How can an antibody grip a surface that mixes greasy side chains, opposite charges and exposed backbone? Each polar group it buries gives up water and needs a new partner, while the nonpolar patches need a close fit. That is the problem posed by this site on an LSM domain-containing protein from Bacillales.

Target sequence: MAELLSSYIGRQIEVYLPNQFLEGTLLSVGDNSFLLAVRNGSYVDPAETLTIFYENVEAVRVLSLATA

Starting antibody Fv: VH: EVQLVESGGGLVQPGGSLRLSCAASGFTFSDYWMNWVRQAPGKGLEWVGQIRSKANGGTTHYAESVKGRFTISRDDSKNSLYLQMNSLKTEDTAVYYCARSGKSIKYLDYWGQGTTVTVSS VL: DIVMTQTPLSLSVTPGQPASISCKSSQSEIIINFKNIFNWVLQKPGQSPQRLIYEASNRFSGVPDRFSGSGSGTDFTLKISRVEAEDVGVYYCMQSLRPYTFGQGTKLEIK

Computed backbone of the complex, before any changes:
Amino acid sequence: MAELLSSYIGRQIEVYLPNQFLEGTLLSVGDNSFLLAVRNGSYVDPAETLTIFYENVEAVRVLSLATA
Amino acid sequence: EVQLVESGGGLVQPGGSLRLSCAASGFTFSDYWMNWVRQAPGKGLEWVGQIRSKANGGTTHYAESVKGRFTISRDDSKNSLYLQMNSLKTEDTAVYYCARSGKSIKYLDYWGQGTTVTVSS
Amino acid sequence: DIVMTQTPLSLSVTPGQPASISCKSSQSEIIINFKNIFNWVLQKPGQSPQRLIYEASNRFSGVPDRFSGSGSGTDFTLKISRVEAEDVGVYYCMQSLRPYTFGQGTKLEIK
């Protein structure tokens, strides 16, 4: 669960929430939450860091991107 | 009570166009993501595409088989979902259902009765 | 796209007997499920599809408790403990990552 997610720090991911979809970079993984750097879906805003709590997450898809 | 009623189906020749409508009632339409799902005669269900609520950007997603040919739109003031189908192929022959995403976008909770599209020469 | 494969595709059951339908998803992508993304849908003869099970095991309101779902990862099962005449129809499993995809359907008949 959270331990699996920690293997993908630095990757681009899709995050599925009950009534929302986010795409961004997985920055760090904590005990109850993780940090995601997002661009707010289809609207272009400054990149934000969001705290995503595991209790609200339905699924995460790890995108096939080469990261540095 | 939630109701979804599709209309606009008919017979059309290959290469033609058709616009389907779905009238929604019994819920706050603007809050929900809406989907089109089709079923070819004697076949199973195929998801066609989805449009998000305006609060979630109002963006659309399509199955690869229809991308570039079909356009989903919504008019929240009329509680209506639309499917514009262009460059129709015989493979597009199906019953077309509108379906509401539930409180979790991971499931479809209500379906309309369907409208039939037949694409043949 | 995630391919959903159902078995069997057709099932004929004596009333009162159990039925079991299996669904497997392809997994060519790295997907971490915190909540289950699998659903079951029923299409009775001559009707539109209707909701049955969400998140692999939760019945929608009004669904009889003889229906139960289970499974995790890529393998999922729908069971009917005692099949009744009203249960005839085609059962579809569905996954809800983009794009949504359905299994081929399992036709349940009473013999």

All structures and binding outcomes here are computed, not measured. Numbering runs sequentially along each chain; binder residues are marked VH or VL, and all others belong to the target.

At the start, CDR-L1 forms backbone hydrogen bonds with target Glu58, Val60 and Val62. CDR-L3 touches Tyr16, Phe21 and Arg61, while the VH loops reach Pro18 and Asn19. Each mutant is built on and compared with the working design, the best so far.

## Mutant 1

Judge the mutant with VH Ser104 to Asp and VL Arg98 to Gly: does predicted binding drop?

Result: Yes, it drops. VL Arg98 originally lies against target Phe21, a contact glycine has no side chain to supply, and VH Asp104 may repel nearby Glu58. Both explanations are inferences, since the mutant cannot be placed reliably on the target.

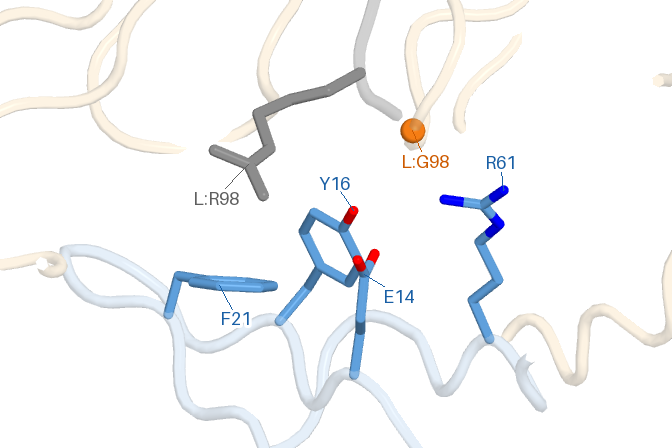
VL Arg98 to Gly, with the old side chain gray, the new one orange, and target Tyr16, Phe21 and Arg61 blue. These views use one predicted model apiece and draw its polar contacts as dashes; a bond that most other predictions lack is treated as absent in the text.

## Mutant 2

Should I worry that VH Ile105 to Gly, VH Lys106 to Arg, VL Glu29 to Asp and VL Ile30 to Glu might wreck binding?

Result: Yes, binding is predicted to worsen. No dependable complex emerges. Shortening VL Glu29 may strain its salt bridge to Arg61, and glycine may loosen the VH backbone that bonds to Pro18.

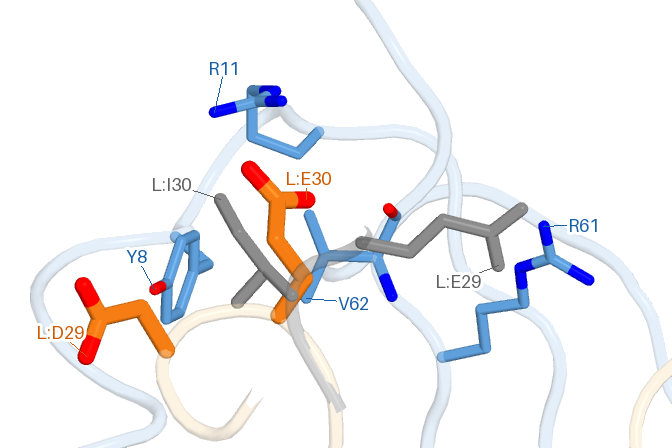
VL Ile30 to Glu and Glu29 to Asp, with target Tyr8, Arg61 and Val62.

## Mutant 3

Do the VL mutations Glu29 to Trp, Ile30 to Tyr, Asn33 to Ile and Lys35 to Tyr render the binder less effective?

Result: Yes, it is predicted to be less effective. Tryptophan cannot keep the salt bridge to Arg61, and three new aromatic side chains could crowd the loop against the target strand, though their placement is uncertain.

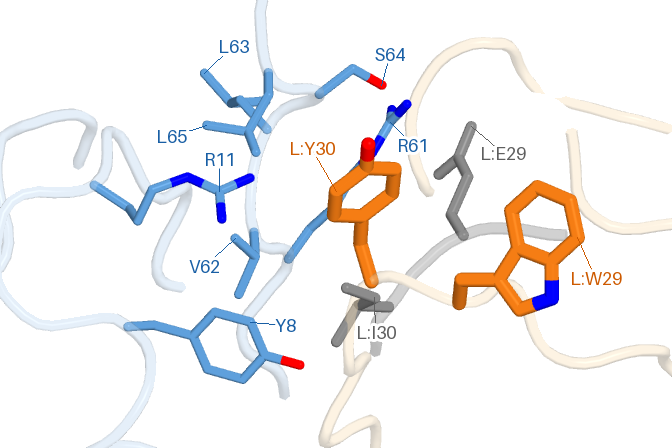
VL Ile30 to Tyr and Glu29 to Trp, with target Tyr8, Arg61 and Val62.

## Mutant 4

What binding outcome is expected from VH Ile105 to Met, VL Ile31 to Glu, VL Phe34 to Met and VL Arg98 to Tyr?

Result: Likely impaired relative to the working design. VL Phe34 nestles among target Met1, Tyr54, Val57, Glu58 and Val60, a space flexible methionine may fill less well. Without a trustworthy structure, the other mutations remain suspects too.

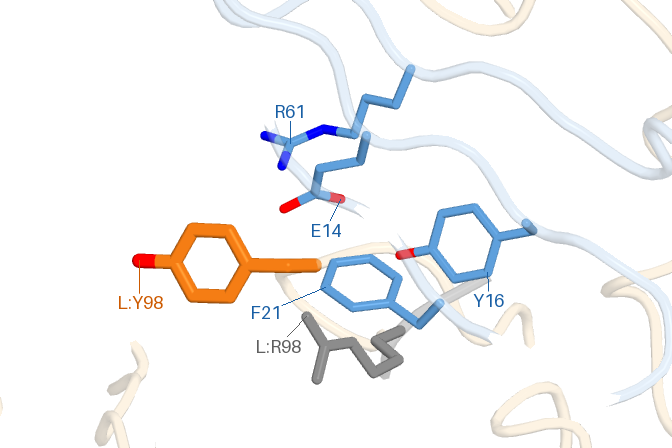
VL Arg98 to Tyr, with target Tyr16, Phe21 and Arg61.

## Mutant 5

Judge VH Lys106 to Arg with VL Asn33 to Ile: does binding drop?

Result: Yes, predicted binding drops. VH Lys106 rests on Glu58, while VL Asn33 only grazes Glu58 and Ala59. Charge is preserved and the new arrangement is unresolved, so the contacts do not explain the loss.

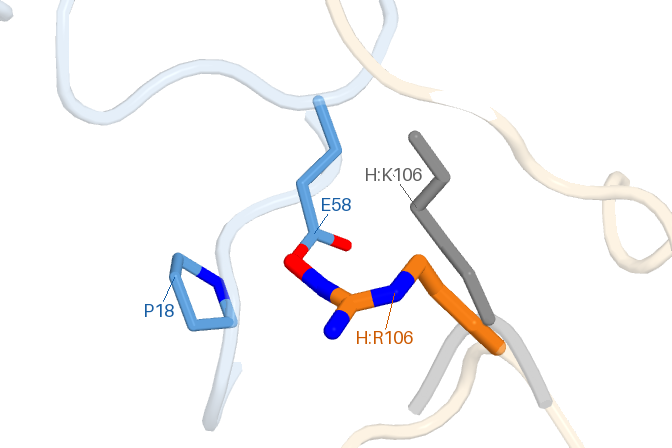
VH Lys106 to Arg, with target Pro18 and Glu58.

## Mutant 6

I'm worried that VL Ile30 to Glu and VL Ile37 to Tyr might wreck binding. Should I be?

Result: No, they seem to leave predicted binding alone. VL Glu30 keeps the contacts with Tyr8 and Val62, including the backbone bond. VL Ile37 hardly reaches Ala59, whereas tyrosine meets Tyr16, Glu58 and Ala59, perhaps offsetting a cost of placing charge on a nonpolar patch. Neither mutation is kept.

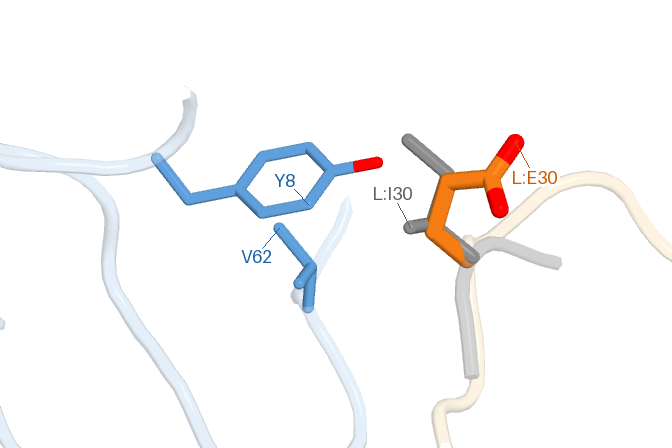
VL Ile30 to Glu, with target Tyr8 and Val62.

## Mutant 7

Do VH Arg52 to Lys and VL Ile30 to Glu make the binder less effective?

Result: Yes, less effective in the prediction, with no clear binding geometry. Lysine lacks the flat guanidinium that may suit VH Arg52 to Phe21, and glutamate may fit Tyr8 and Val62 poorly without added packing elsewhere.

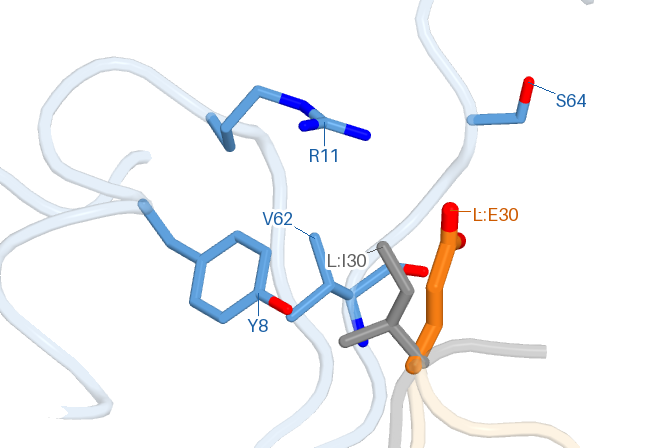
VL Ile30 to Glu, with target Tyr8, Arg11, Val62 and Ser64.

## Mutant 8

How is binding expected to compare after VH Ser104 to Asn and VL Ile30 to Glu?

Result: Likely impaired. VH Ser104 just brushes Pro18 and Glu58, so a larger residue might crowd them, and charge again replaces the hydrophobic VL Ile30. The new contacts are too uncertain to separate these possibilities.

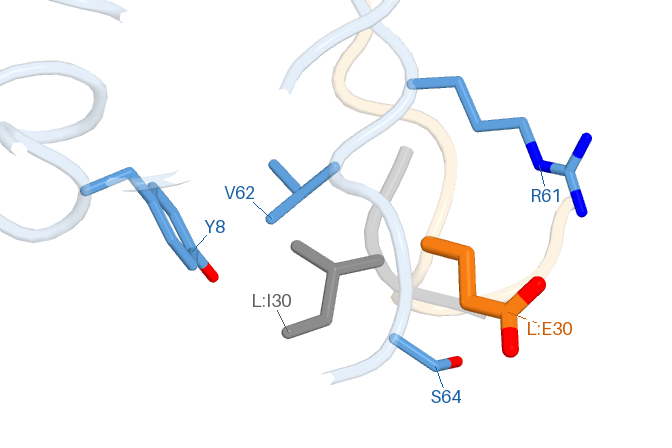
VL Ile30 to Glu, with target Tyr8, Arg61, Val62 and Ser64.

## Mutant 9

Judge VL Phe34 to Lys with VL Ser96 to Phe: does binding drop?

Result: Yes, computed binding drops, and no convincing fit is found. Lysine probably suits the largely nonpolar surroundings of VL Phe34 poorly. VL Ser96 skims Tyr16 and may lack room for a ring.

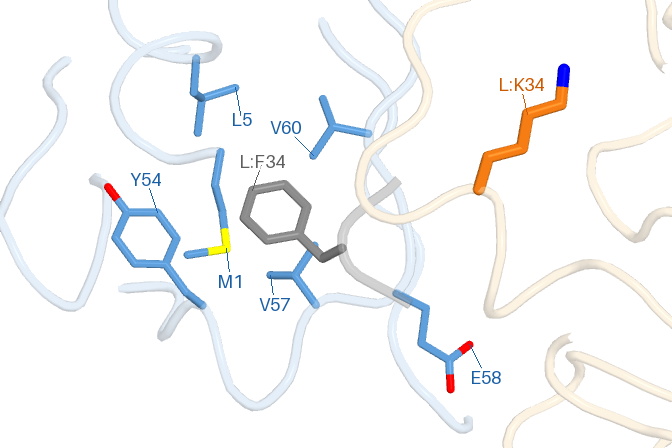
VL Phe34 to Lys, overlaid on the earlier design's pose, with target Met1, Tyr54, Val57 and Val60.

## Mutant 10

Should I worry that VH Ile105 to Asn and VL Ile30 to Pro might wreck binding?

Result: No, they are predicted to enhance it, and both enter the working design. VH Ile105 offers only a backbone bond to Pro18; asparagine bonds to that backbone and to Asn19. VL Pro30 retains the Tyr8 and Val62 contacts and may stiffen the loop. VL Glu29 trades its Arg61 salt bridge for contacts with Leu63 and Ser64. Either mutation could account for the gain.

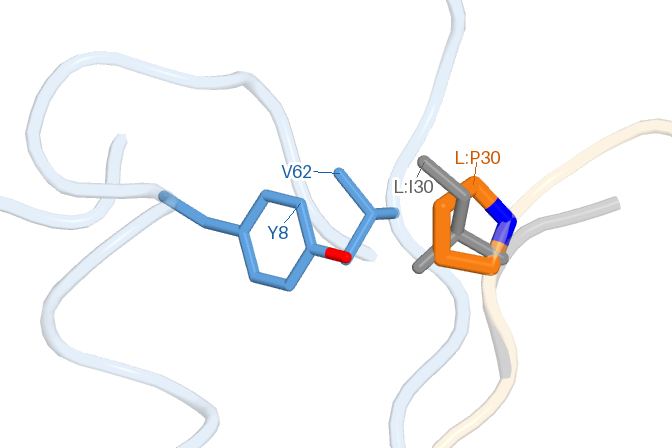
VL Ile30 to Pro, with target Tyr8 and Val62.

## Mutant 11

Do VH Gly58 to Tyr, VH Asn105 to Gly, VL Pro30 to Glu and VL Asn36 to Pro render the binder less effective?

Result: Yes, less effective as modelled. The binder shifts, VH Gly105 loses the bonds to Pro18 and Asn19, and VL Pro36 loses asparagine's bond to the Glu58 backbone. VL Glu30 still bonds to Val62 but gives up its packing, while VH Tyr58 finds no lasting contact.

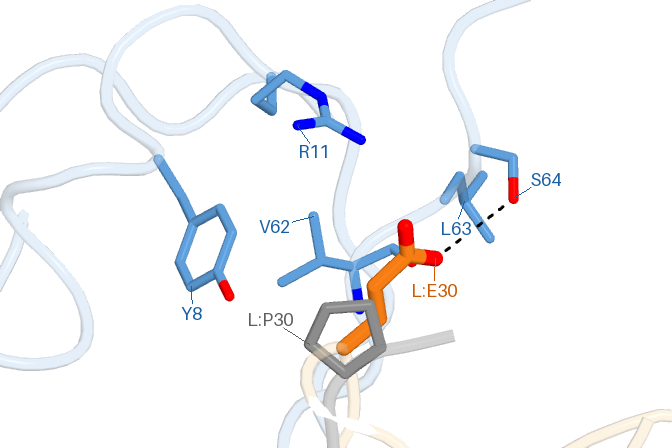
VL Pro30 to Glu, with target Tyr8, Arg11 and Val62.

## Mutant 12

What binding outcome is expected from VH Ala55 to Ser and VL Asn36 to Pro?

Result: Likely severely impaired, with no reliable complex. VH Ala55 has no consistent target contact, so suspicion falls on VL Pro36, which cannot donate a hydrogen bond to the Glu58 backbone and may distort the loop.

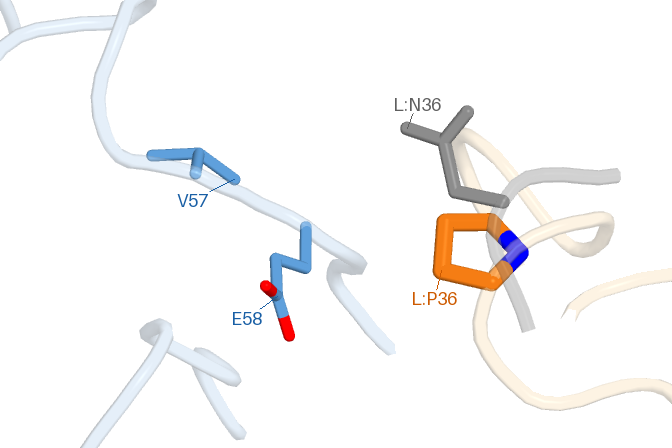
VL Asn36 to Pro, with target Val57 and Glu58.

## Mutant 13

Judge VL Ile37 to Val with VL Leu97 to Asp: does binding drop?

Result: Yes, predicted binding drops sharply. VL Leu97 lies against Tyr16 and Arg61, and aspartate probably sacrifices that packing despite the nearby positive charge. Valine shortens VL Ile37, which already scarcely reaches Ala59. The mutant's own contacts remain undetermined.

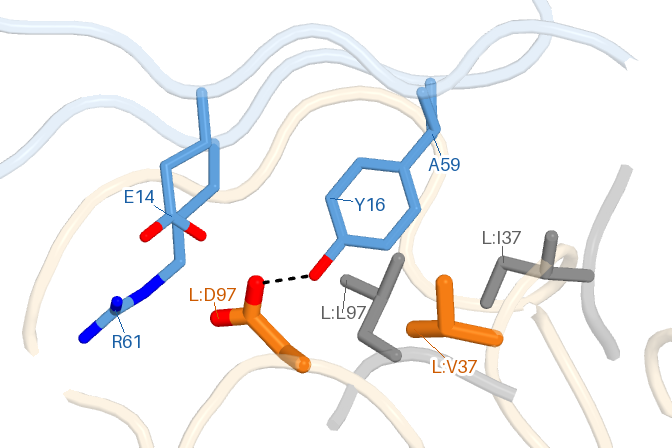
VL Leu97 to Asp and Ile37 to Val, with target Tyr16, Ala59 and Arg61.

## Mutant 14

I'm worried that VH Tyr107 to Gly and VL Ile37 to Met might wreck binding. Should I be?

Result: No, binding is expected to improve, and both are carried forward. VL Met37 reaches further than isoleucine and settles against Tyr16 and Ala59. VH position 107 has no stable target contact either way, but could affect loop shape. The VL Glu29 salt bridge returns, while VH Asn105 loses its bonds to Pro18 and Asn19, suggesting those are dispensable.

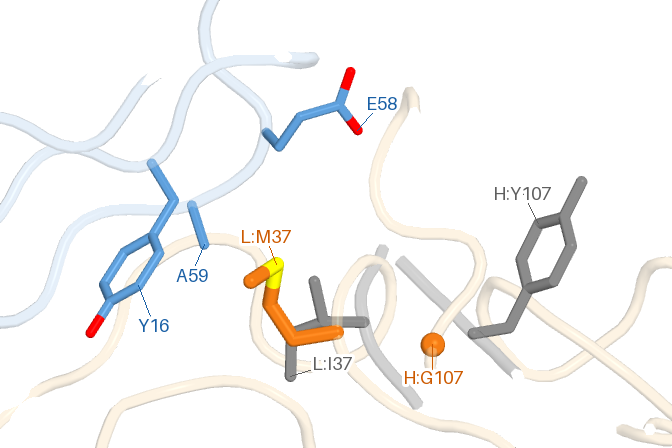
VL Ile37 to Met and VH Tyr107 to Gly, with target Tyr16, Glu58 and Ala59.

## Mutant 15

Do VH Arg52 to Gln, VH Lys103 to Tyr, VL Ile31 to Val and VL Phe38 to Leu make the binder less effective?

Result: No, it is predicted to be more effective, and all four are kept. VH Tyr103 covers Pro18 as well as the Asn19 that lysine touches. Aromatic rings pair well with proline, making this a plausible but unproven source of the gain. VH Gln52 largely withdraws from Phe21, VL Val31 keeps the Arg61 contact, and VL position 38 stays off the interface.

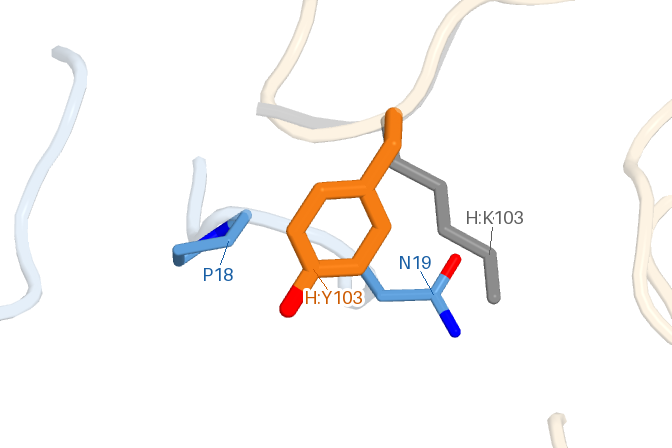
VH Lys103 to Tyr, with target Pro18 and Asn19.

## Mutant 16

What binding outcome is expected from the VL mutations Glu29 to Thr, Val31 to Ser, Ile32 to Phe and Arg98 to Val?

Result: Likely greatly impaired relative to the working design. VL Thr29 bonds to the Val62 backbone but loses the Ser64 hydrogen bonds and the packing against Arg61 and Leu63. VL Ser31 retreats from Arg61, and VL Val98 leaves Phe21. VL Phe32 adds contacts with Tyr8 and Val62, apparently without making up the difference.

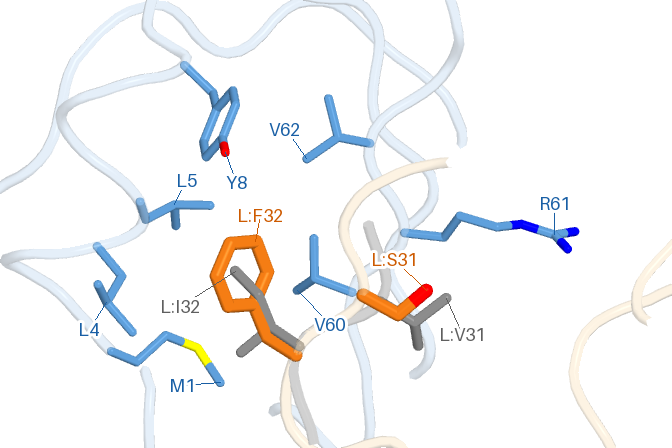
VL Ile32 to Phe and Val31 to Ser, with target Leu4, Leu5, Tyr8 and Arg61.

## Mutant 17

Judge VL Pro30 to Glu with VL Asn33 to Ile: does binding drop?

Result: Yes, computed binding falls steeply, leaving no credible bound structure. Glutamate may cost both proline's rigidity and its fit against Tyr8 and Val62. VL Asn33 touches the target only lightly, so any role it plays may lie in shaping the loop.

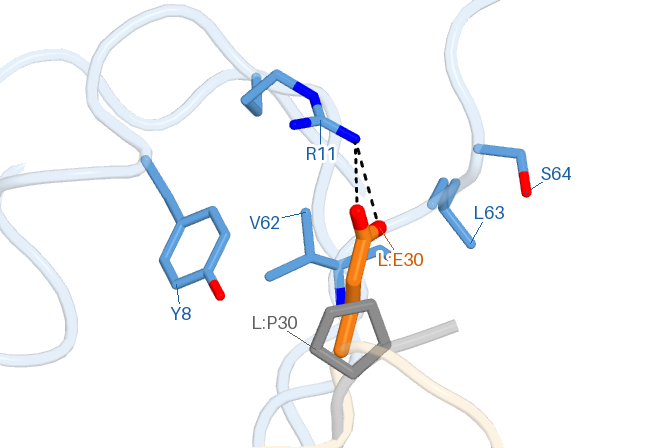
VL Pro30 to Glu, with target Tyr8, Val62 and Leu63.

## What the target wants

The best design is mutant 15, which also carries the mutations of mutants 10 and 14. It is predicted to bind far better than the start, through a confidently modelled interface.

Final sequence: VH: EVQLVESGGGLVQPGGSLRLSCAASGFTFSDYWMNWVRQAPGKGLEWVGQIQSKANGGTTHYAESVKGRFTISRDDSKNSLYLQMNSLKTEDTAVYYCARSGYSNKGLDYWGQGTTVTVSS VL: DIVMTQTPLSLSVTPGQPASISCKSSQSEPVINFKNMLNWVLQKPGQSPQRLIYEASNRFSGVPDRFSGSGSGTDFTLKISRVEAEDVGVYYCMQSLRPYTFGQGTKLEIK

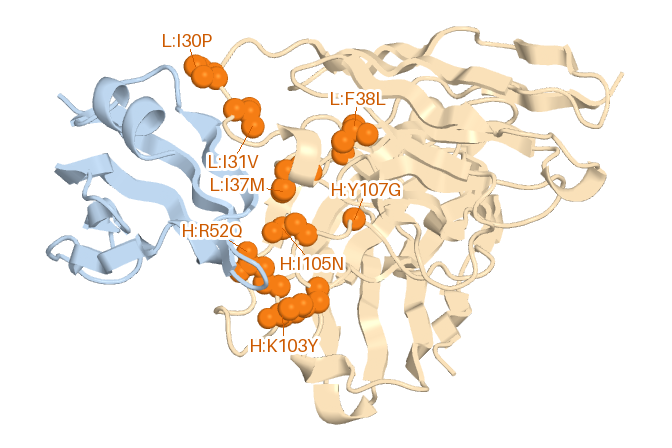
The final complex, with the target pale blue, the binder pale orange and side chains that differ from the start as orange spheres.

The predictions favor a CDR-L1 that hydrogen bonds to the target backbone while laying nonpolar side chains alongside it: VL Pro30 against Tyr8 and Val62, VL Val31 against Arg61, VL Ile32 against Leu4, Leu5 and Val60, and VL Met37 against Tyr16 and Ala59. Polar residues secure both ends, with VL Glu29 bonding to Ser64 and VL Asn36 to Glu58.

Beside this, they favor hydrophobic VL Leu97 on Tyr16 and Arg61, and the long VL Arg98 reaching Phe21. The target's stretch from Leu17 to Phe21 takes aromatic cover from VH Trp33 and VH Tyr103, and hydrogen bonds from VH Asn56, VH Ser104 and VH Asn105.

Because every mutant combines mutations, the cautions are inferences. The predictions disfavor proline at VL 36, aspartate at VL 97, and replacing VL Arg98. Mutants that put isoleucine at VL 33 or remove VL Phe34 also fare worse, although neither position is a main contact in the final model. Glutamate at VL 30 breaks even only alongside tyrosine at VL 37, so a compact nonpolar residue is the favored choice there.